Minibinder variants against a Phenylobacterium sterol-binding protein

The starting design is a 74-residue minibinder that lays its second helix along a largely hydrophobic surface of a sterol-binding protein from Phenylobacterium. All structures and outcomes here come from computation, and none is measured in an assay.

Target sequence: MDGLTELTDKVRAHFSAGGASLDHSIRLDLRGEGVIRVEGATVSNAPDPADLVISVSRKDLEALAQGKLNPMTAAITGRLKVSDMGLAMSLMPQVKALLEARTGEA

Starting design: SEEERRRKREHFLRIAEADLRRHEKEAEKLRREAEAAGEGEGGAEAMARFISAYAIWAFSNIIYTTVYILLFDD

A model of the two together, with the target as the first chain:
């Protein structure tokens, strides 16, 4: 898995591609390996408060990527935590728009 | 290598899409049942089941999207 700077650059590229922005701040907490925080269209590594916090280890991110762990199992076992599920659900259209904007340009 | 990374990305997408499709189909079915039940005792129960299924779909969708952005997308 890439280092924090490389992961942050990947996230930042999605905002550069489409001009999209989020209505709320999101912080991905990598449990001792730093954070990736998004506010509007700005991405940073500062451990500031955010409206939505997603907490997961890098090991479990790789397990999810390999199909050895699924999101529901991770949540049930405490390996993945989401601070506000209602907010996460409301932000889903904007997050999917980030992916669609990049895919559409390709 | 690039080729191995591409195979891992395709494998992940197949798994994620299948899982999301299952949750989406369940949520859509329950949405239609809640609409058909209308208001009342049966309607409230049907709506609660739909909301739960939608939450599972949305949660899974967020997580798979996050994994894709972090590990498989440039």
């Amino acid at each position: 898995m890439d280092g924090l700077t490389e992961l942050t650059d990947k996230v930042r590229a999605h905002f550069s591609a489409g001009g999209a922005s989020l209505d709320h701040s999101i912080r991905l907490d990598l449990r001792g390996e730093g954070v990736i925080r998004v506010e509007g269209a700005t991405v940073s590594n500062a451990p500031d408060p955010a409206d939505l916090v997603i907490s997961v280890s890098r090991k479990d991110l790789e397990a999810l990527a390999q199909g050895k762990l699924n999101p529901m199992t991770a949540a049930i076992t405490g390996r993945l935590k989401v601070s506000d599920m209602g907010l996460a659900m409301s932000l889903m259209p904007q997050v999917k728009a980030l992916l669609e904007a990049r895919t559409g340009e390709a | 290598s690039e080729e191995e990374r591409r195979r891992k990305r395709e494998h992940f997408l197949r798994i994620a899409e299948a899982d999301l499709r299952r949750h989406e189909k369940e949520a859509e079915k329950l949405r239609r049942e809640a609409e058909a039940a209308g208001e009342g005792e049966g309607g409230a129960e049907a709506m609660a089941r739909f909301i739960s299924a939608y939450a599972i779909w949305a949660f899974s969708n967020i997580i798979y999207t996050t994994v894709y952005i972090l590990l498989f997308d440039d």

Binder Tyr54, Ala55, Ala58, Phe59 and Ile62 cover a methionine-rich patch that includes target Met72, Met85, Met89 and Met92. Further along, binder Ile63 meets target Pro71 and Leu80, binder Leu70 reaches target Leu7, and binder Asp73 forms a salt bridge with target Arg102. This design is the first lead.

Trial 1 is W57E+I63F. All told, this variant is predicted to bind far more weakly than the start. Binder Trp57 has no steady target contact, while Ile63 rests against target Pro71 and Leu80. A phenyl ring may crowd that site, but the variant cannot be placed reliably and either mutation could be responsible.

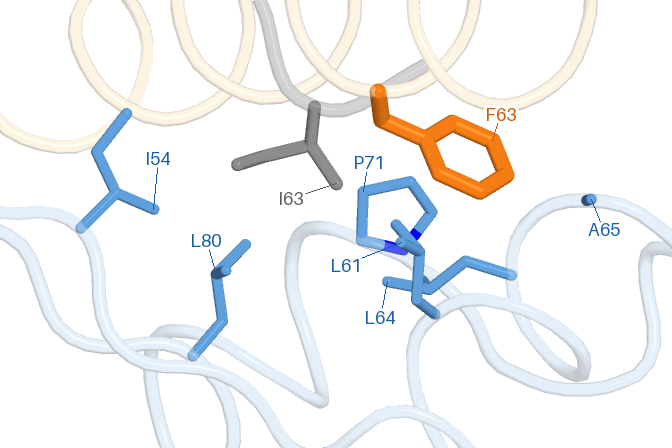
I63F near target Leu64, Pro71 and Leu80, with the old side chain gray, the new one orange and target residues blue. Each close-up shows one of several predicted models, with close polar atoms joined by dashes; a bond that most other predictions lack is treated as absent in the text.

When F59V+I62V is introduced in trial 2, the modelled complex is tighter. Binder Phe59 spreads across target Pro71, Met72, Ala75, Leu80, Val82 and Met85, whereas valine keeps only Met85. Binder position 62 trades target Ala88 for Val95 and retains Met92. The ring may be too bulky to let the helix settle, though neither mutation is tested alone. This variant becomes the current lead.

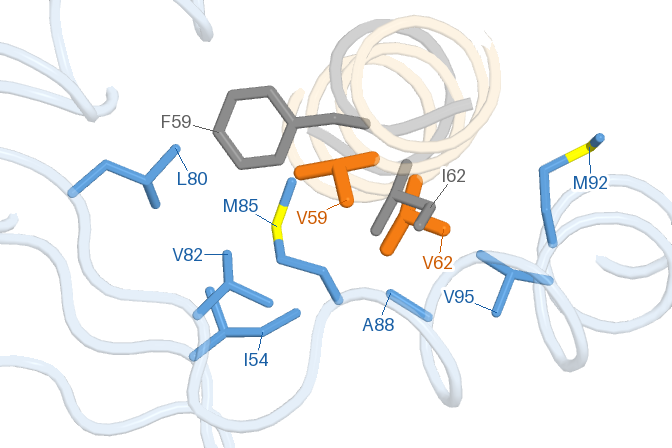
F59V+I62V among target Val82, Met85, Met92 and Val95.

If the current lead is given S60Y+N61R, as in trial 3, it is expected to bind much less strongly. Binder Ser60 sits against target Pro71, and binder Asn61 touches target Met92 and hydrogen-bonds to Lys96. Both replacements are larger and may not fit, but there is no dependable structure to confirm it.

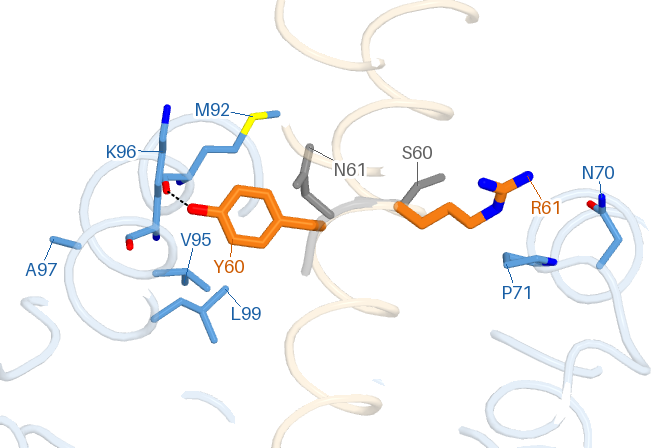
S60Y+N61R beside target Pro71, Met92 and Lys96.

The F12V+I15T variant of trial 4 is computed to bind far more weakly. In the lead's first helix, Phe12 leans on target Ala65 and Ile15 grazes target Gly67. The variant's placement is uncertain, and such light contacts hardly explain so large a loss.

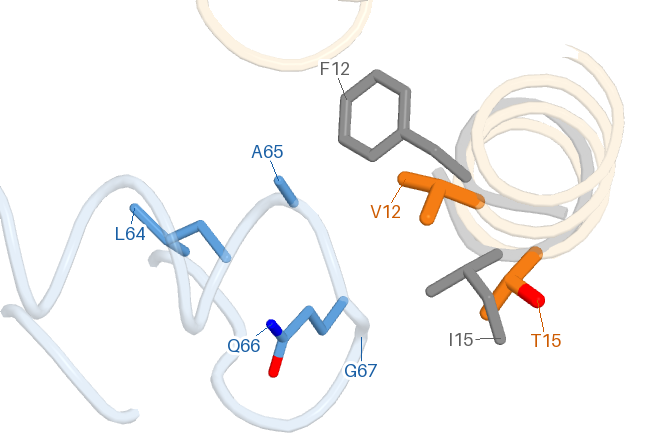
F12V+I15T laid onto the lead's pose, near target Ala65 and Gly67.

With F72W+D74E in trial 5, the predicted complex is far weaker. Binder Phe72 lies against target Ala65, and binder Asp74 only brushes target Arg102. Both mutations add size while keeping similar chemistry, but the variant has no well-defined binding position and the cause is unclear.

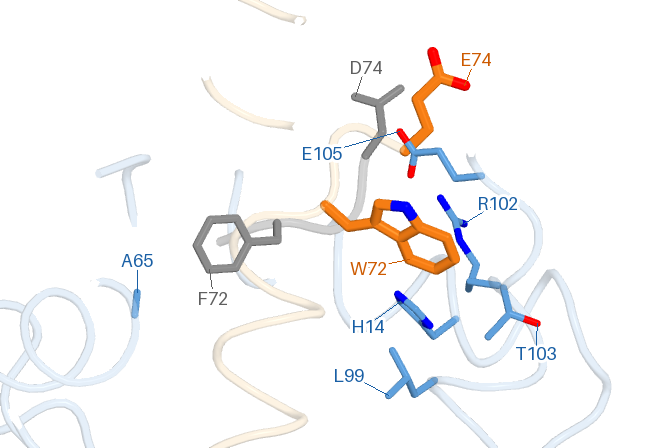
F72W+D74E laid onto the lead's pose, near target Ala65 and Arg102.

Given I56K+V62I in trial 6, the binder is expected to bind more strongly. Binder position 56 stays against target Met72. The restored Ile62 touches target Ala88 and Val95, where valine touches Met92 and Val95, and binder Val59 gains target Met72. Isoleucine's extra carbon may fill this hydrophobic site better, although lysine could also contribute. Both mutations pass into the current lead.

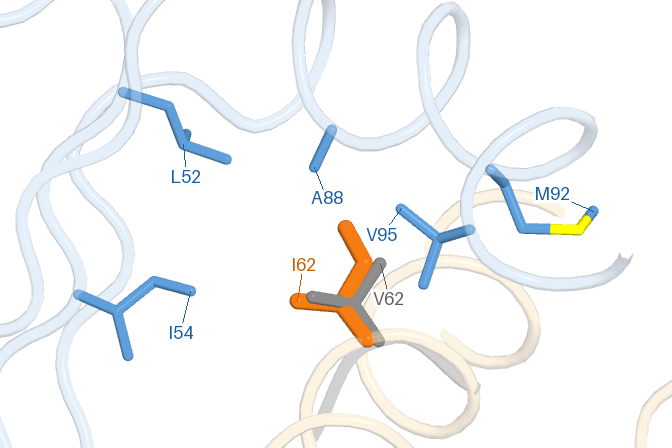
V62I among target Ala88, Met92 and Val95.

Trial 7's V67Y+L70W variant is predicted to bind much more weakly. Binder Val67 nestles against target Leu64 and Ala65, while binder Leu70 meets target Leu7 and makes a backbone hydrogen bond to Lys10. Large rings plausibly overfill these sites, though no trustworthy pose emerges.

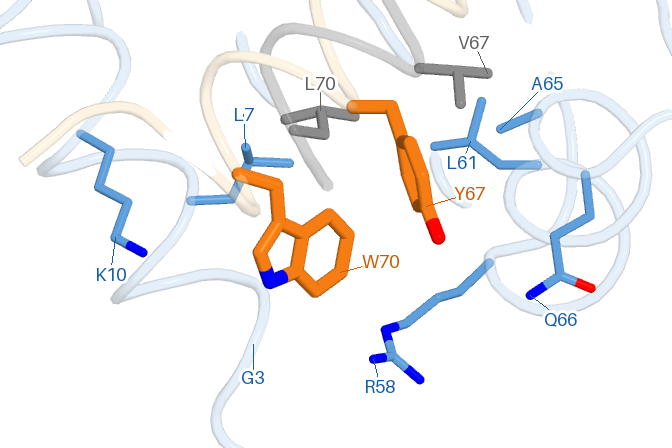
V67Y+L70W near target Leu7, Lys10, Leu61 and Ala65.

When trial 8 introduces A58T+S60N, the modelled complex is weaker. Binder position 58 keeps target Met89 but exchanges Met92 for Met85 and Ala88, while binder position 60 stays on target Pro71. Binder Ile62 leaves target Ala88 and Val95 for Ile54, suggesting that the added bulk nudges the helix out of place.

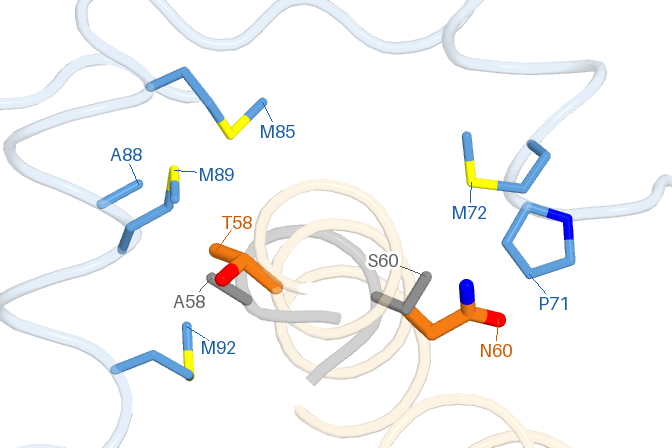
A58T+S60N beside target Pro71, Met85, Ala88 and Met89.

If the binder carries E17R+L71Y, as in trial 9, it is predicted to bind more strongly. Binder Glu17 has no steady partner, whereas arginine forms a salt bridge with target Glu105. Binder Leu71 touches only target Glu62, and tyrosine adds Leu7, Leu61 and Ala65. Both the charge pairing and the broader ring could help, and the pair joins the current lead.

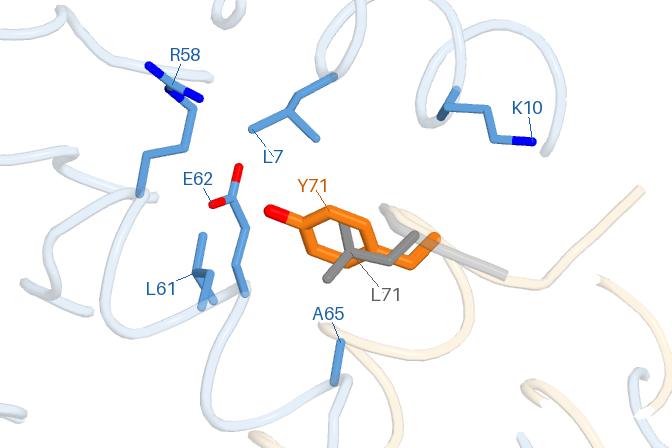
L71Y among target Leu7, Leu61, Glu62 and Ala65.

In trial 10, the Y68N+D74I variant is computed to bind more weakly. Binder Tyr68 spans target Leu99, Arg102 and Thr103, but the shorter asparagine reaches only Leu99. Binder position 74 remains peripheral, and the salt bridge from binder Arg17 to target Glu105 disappears. Losing the ring may loosen this edge of the interface.

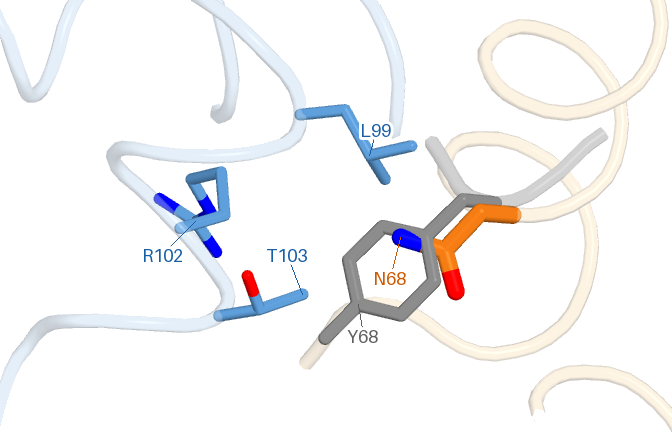
Y68N beside target Leu99, Arg102 and Thr103.

With A58L+Y71R in trial 11, the predicted complex is far weaker. Binder Ala58 tucks against target Met89 and Met92, and binder Tyr71 covers the patch around target Leu7 and Leu61. Leucine may crowd the first site and arginine may be too polar for the second, but the variant's geometry is unresolved.

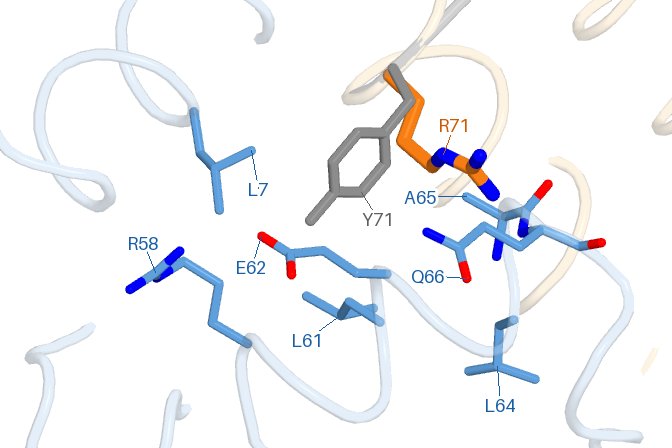
Y71R laid onto the lead's pose, near target Leu7, Leu61 and Glu62.

Given I63F+I69H in trial 12, the binder is expected to bind much less strongly. Binder Ile63 sits among target Leu64, Pro71 and Leu80, and binder Ile69 touches target His14. As in trial 1, a variant containing Phe63 cannot be positioned reliably, which points toward crowding there without isolating it.

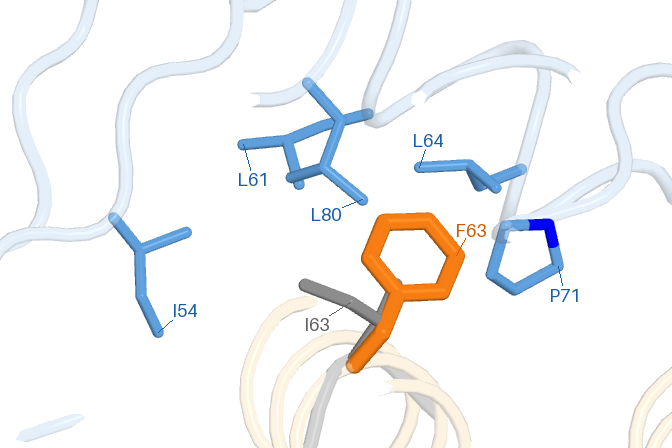
I63F laid onto the lead's pose, near target Leu64, Pro71 and Leu80.

Trial 13 is K56A+Y64Q. All told, its predicted binding is about the same as the current lead's. Binder position 56 still touches target Met72, and binder position 64 still touches target Pro71, so neither lysine's charge nor tyrosine's ring seems essential. The lead is unchanged.

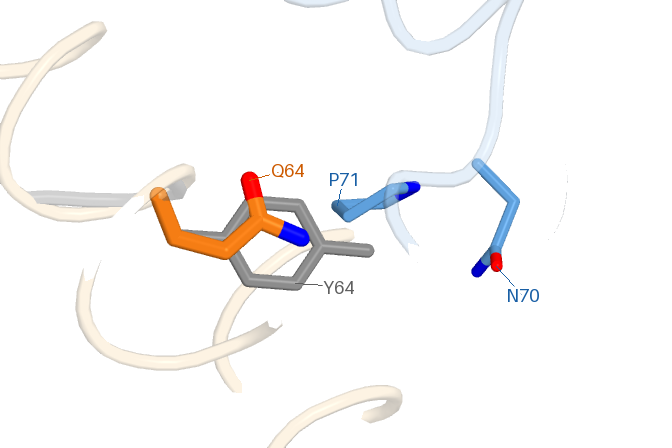
Y64Q beside target Asn70 and Pro71.

When V59S+L70Y is introduced in trial 14, the modelled complex is far weaker. Binder Val59 contacts target Met72, Val82 and Met85, while serine retains only Met85. Binder Tyr70 keeps target Leu7 but exchanges Leu61 for Val11, Leu28 and Ile36. A small polar residue probably suits the methionine patch poorly, and the tyrosine may impose its own cost.

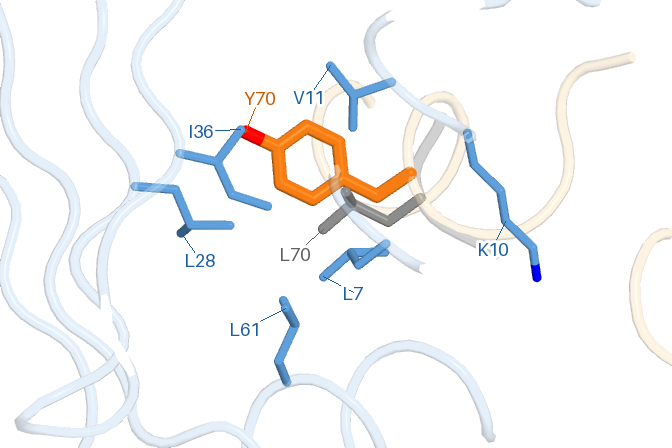
L70Y among target Leu7, Val11, Leu28 and Ile36.

If the lead takes D19Y+A58L, as in trial 15, it is predicted to bind far less strongly. Binder Asp19 hydrogen-bonds to target Asn70, whereas tyrosine lies against target Asn70 and Pro71 and hydrogen-bonds to the Met72 backbone. Binder Leu58 keeps alanine's partners, but binder Tyr54 loses target Met92 and binder Ala55 loses target Met89. Leucine may prop that end of the helix away, consistent with trial 11.

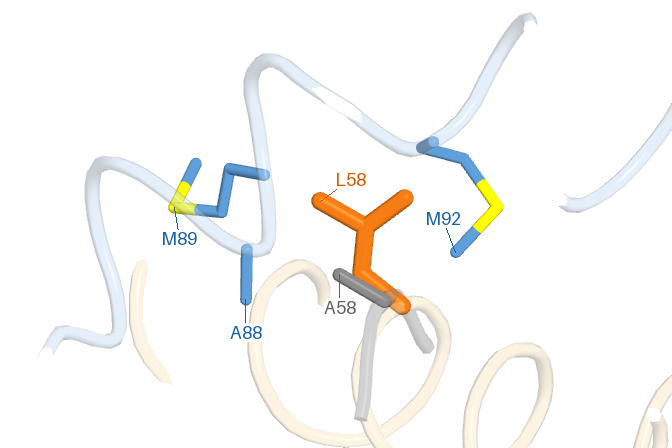
A58L beside target Ala88, Met89 and Met92.

The L20Y+V59S variant of trial 16 is computed to bind much more weakly. Binder position 20 merely skims target Leu99 with either residue. Binder Ser59 loses target Met72 and only grazes Val82 and Met85. Together with trial 14, this suggests that the site needs a hydrophobic side chain.

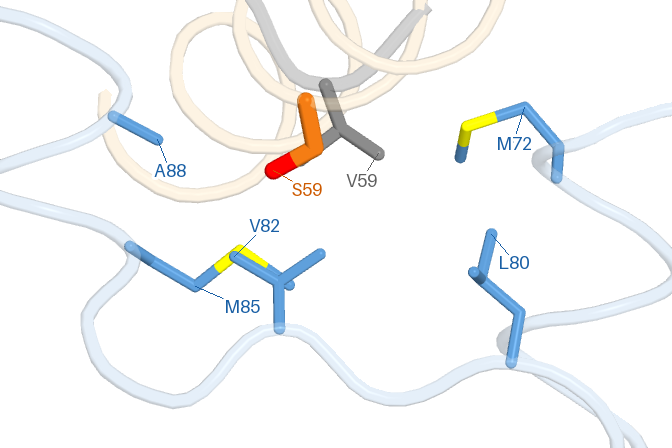
V59S among target Met72, Val82 and Met85.

With K56E+D73E in trial 17, the predicted complex is about as tight as before. Binder position 56 stays on target Met72 despite the charge reversal. Binder Glu73 preserves the salt bridge to target Arg102 and trades a backbone hydrogen bond with target Lys10 for a hydrogen bond with His14. Either acid seems to serve, and the lead stays as it is.

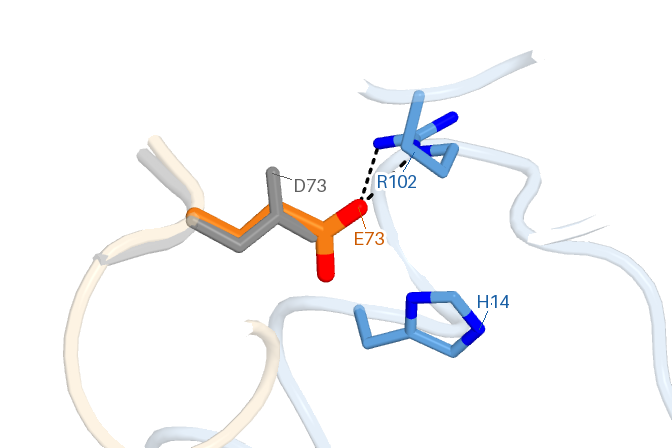
D73E beside target His14 and Arg102.

Given I63L+Y71R in trial 18, the binder is expected to bind far less strongly. Leucine changes the branching that binder Ile63 presents to target Leu64, Pro71 and Leu80, and arginine removes the ring beside target Leu7 and Leu61. The pose is uncertain, as in trial 11, casting suspicion on their shared Y71R without clearing I63L.

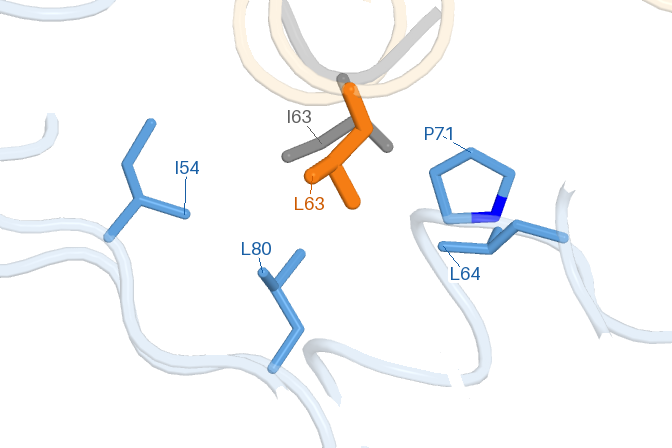
I63L among target Ile54, Leu64, Pro71 and Leu80.

The best design overall comes from trial 9. It differs from the start by E17R+I56K+F59V+L71Y and is predicted to bind far more strongly, with a confidently modelled interface.

Final design: SEEERRRKREHFLRIARADLRRHEKEAEKLRREAEAAGEGEGGAEAMARFISAYAKWAVSNIIYTTVYILYFDD

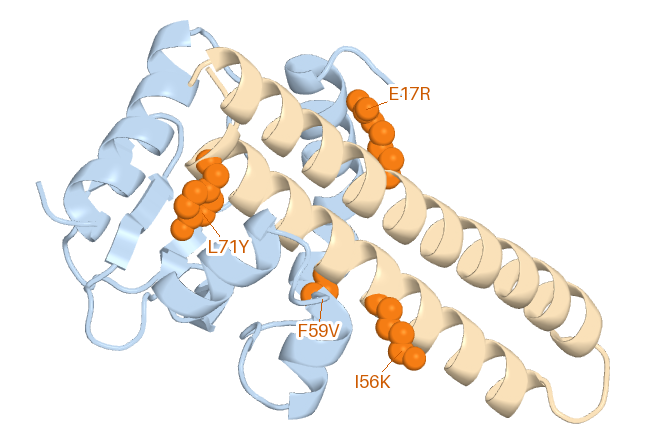
The whole final complex, with the target pale blue, the binder pale orange and side chains that differ from the start as orange spheres.

Against this target, the predictions favor a hydrophobic helix face with closely matched side-chain sizes, though paired mutations make each preference an inference. On the binder, that means small Ala58, compact Val59 and aliphatic Ile62 at the methionine patch, followed by aliphatic Ile63, Val67 and Leu70. Tyrosines suit binder positions 68 and 71, while binder Arg17 and an acid at 73 complement target Glu105 and Arg102. Binder positions 56 and 64 tolerate the changes tried, and Phe12, Ile15 and Phe72 are safest retained. The predictions discourage added bulk at binder positions 58, 60 and 61, rings at 59, 63, 67 and 70, serine at 59, and arginine at 71.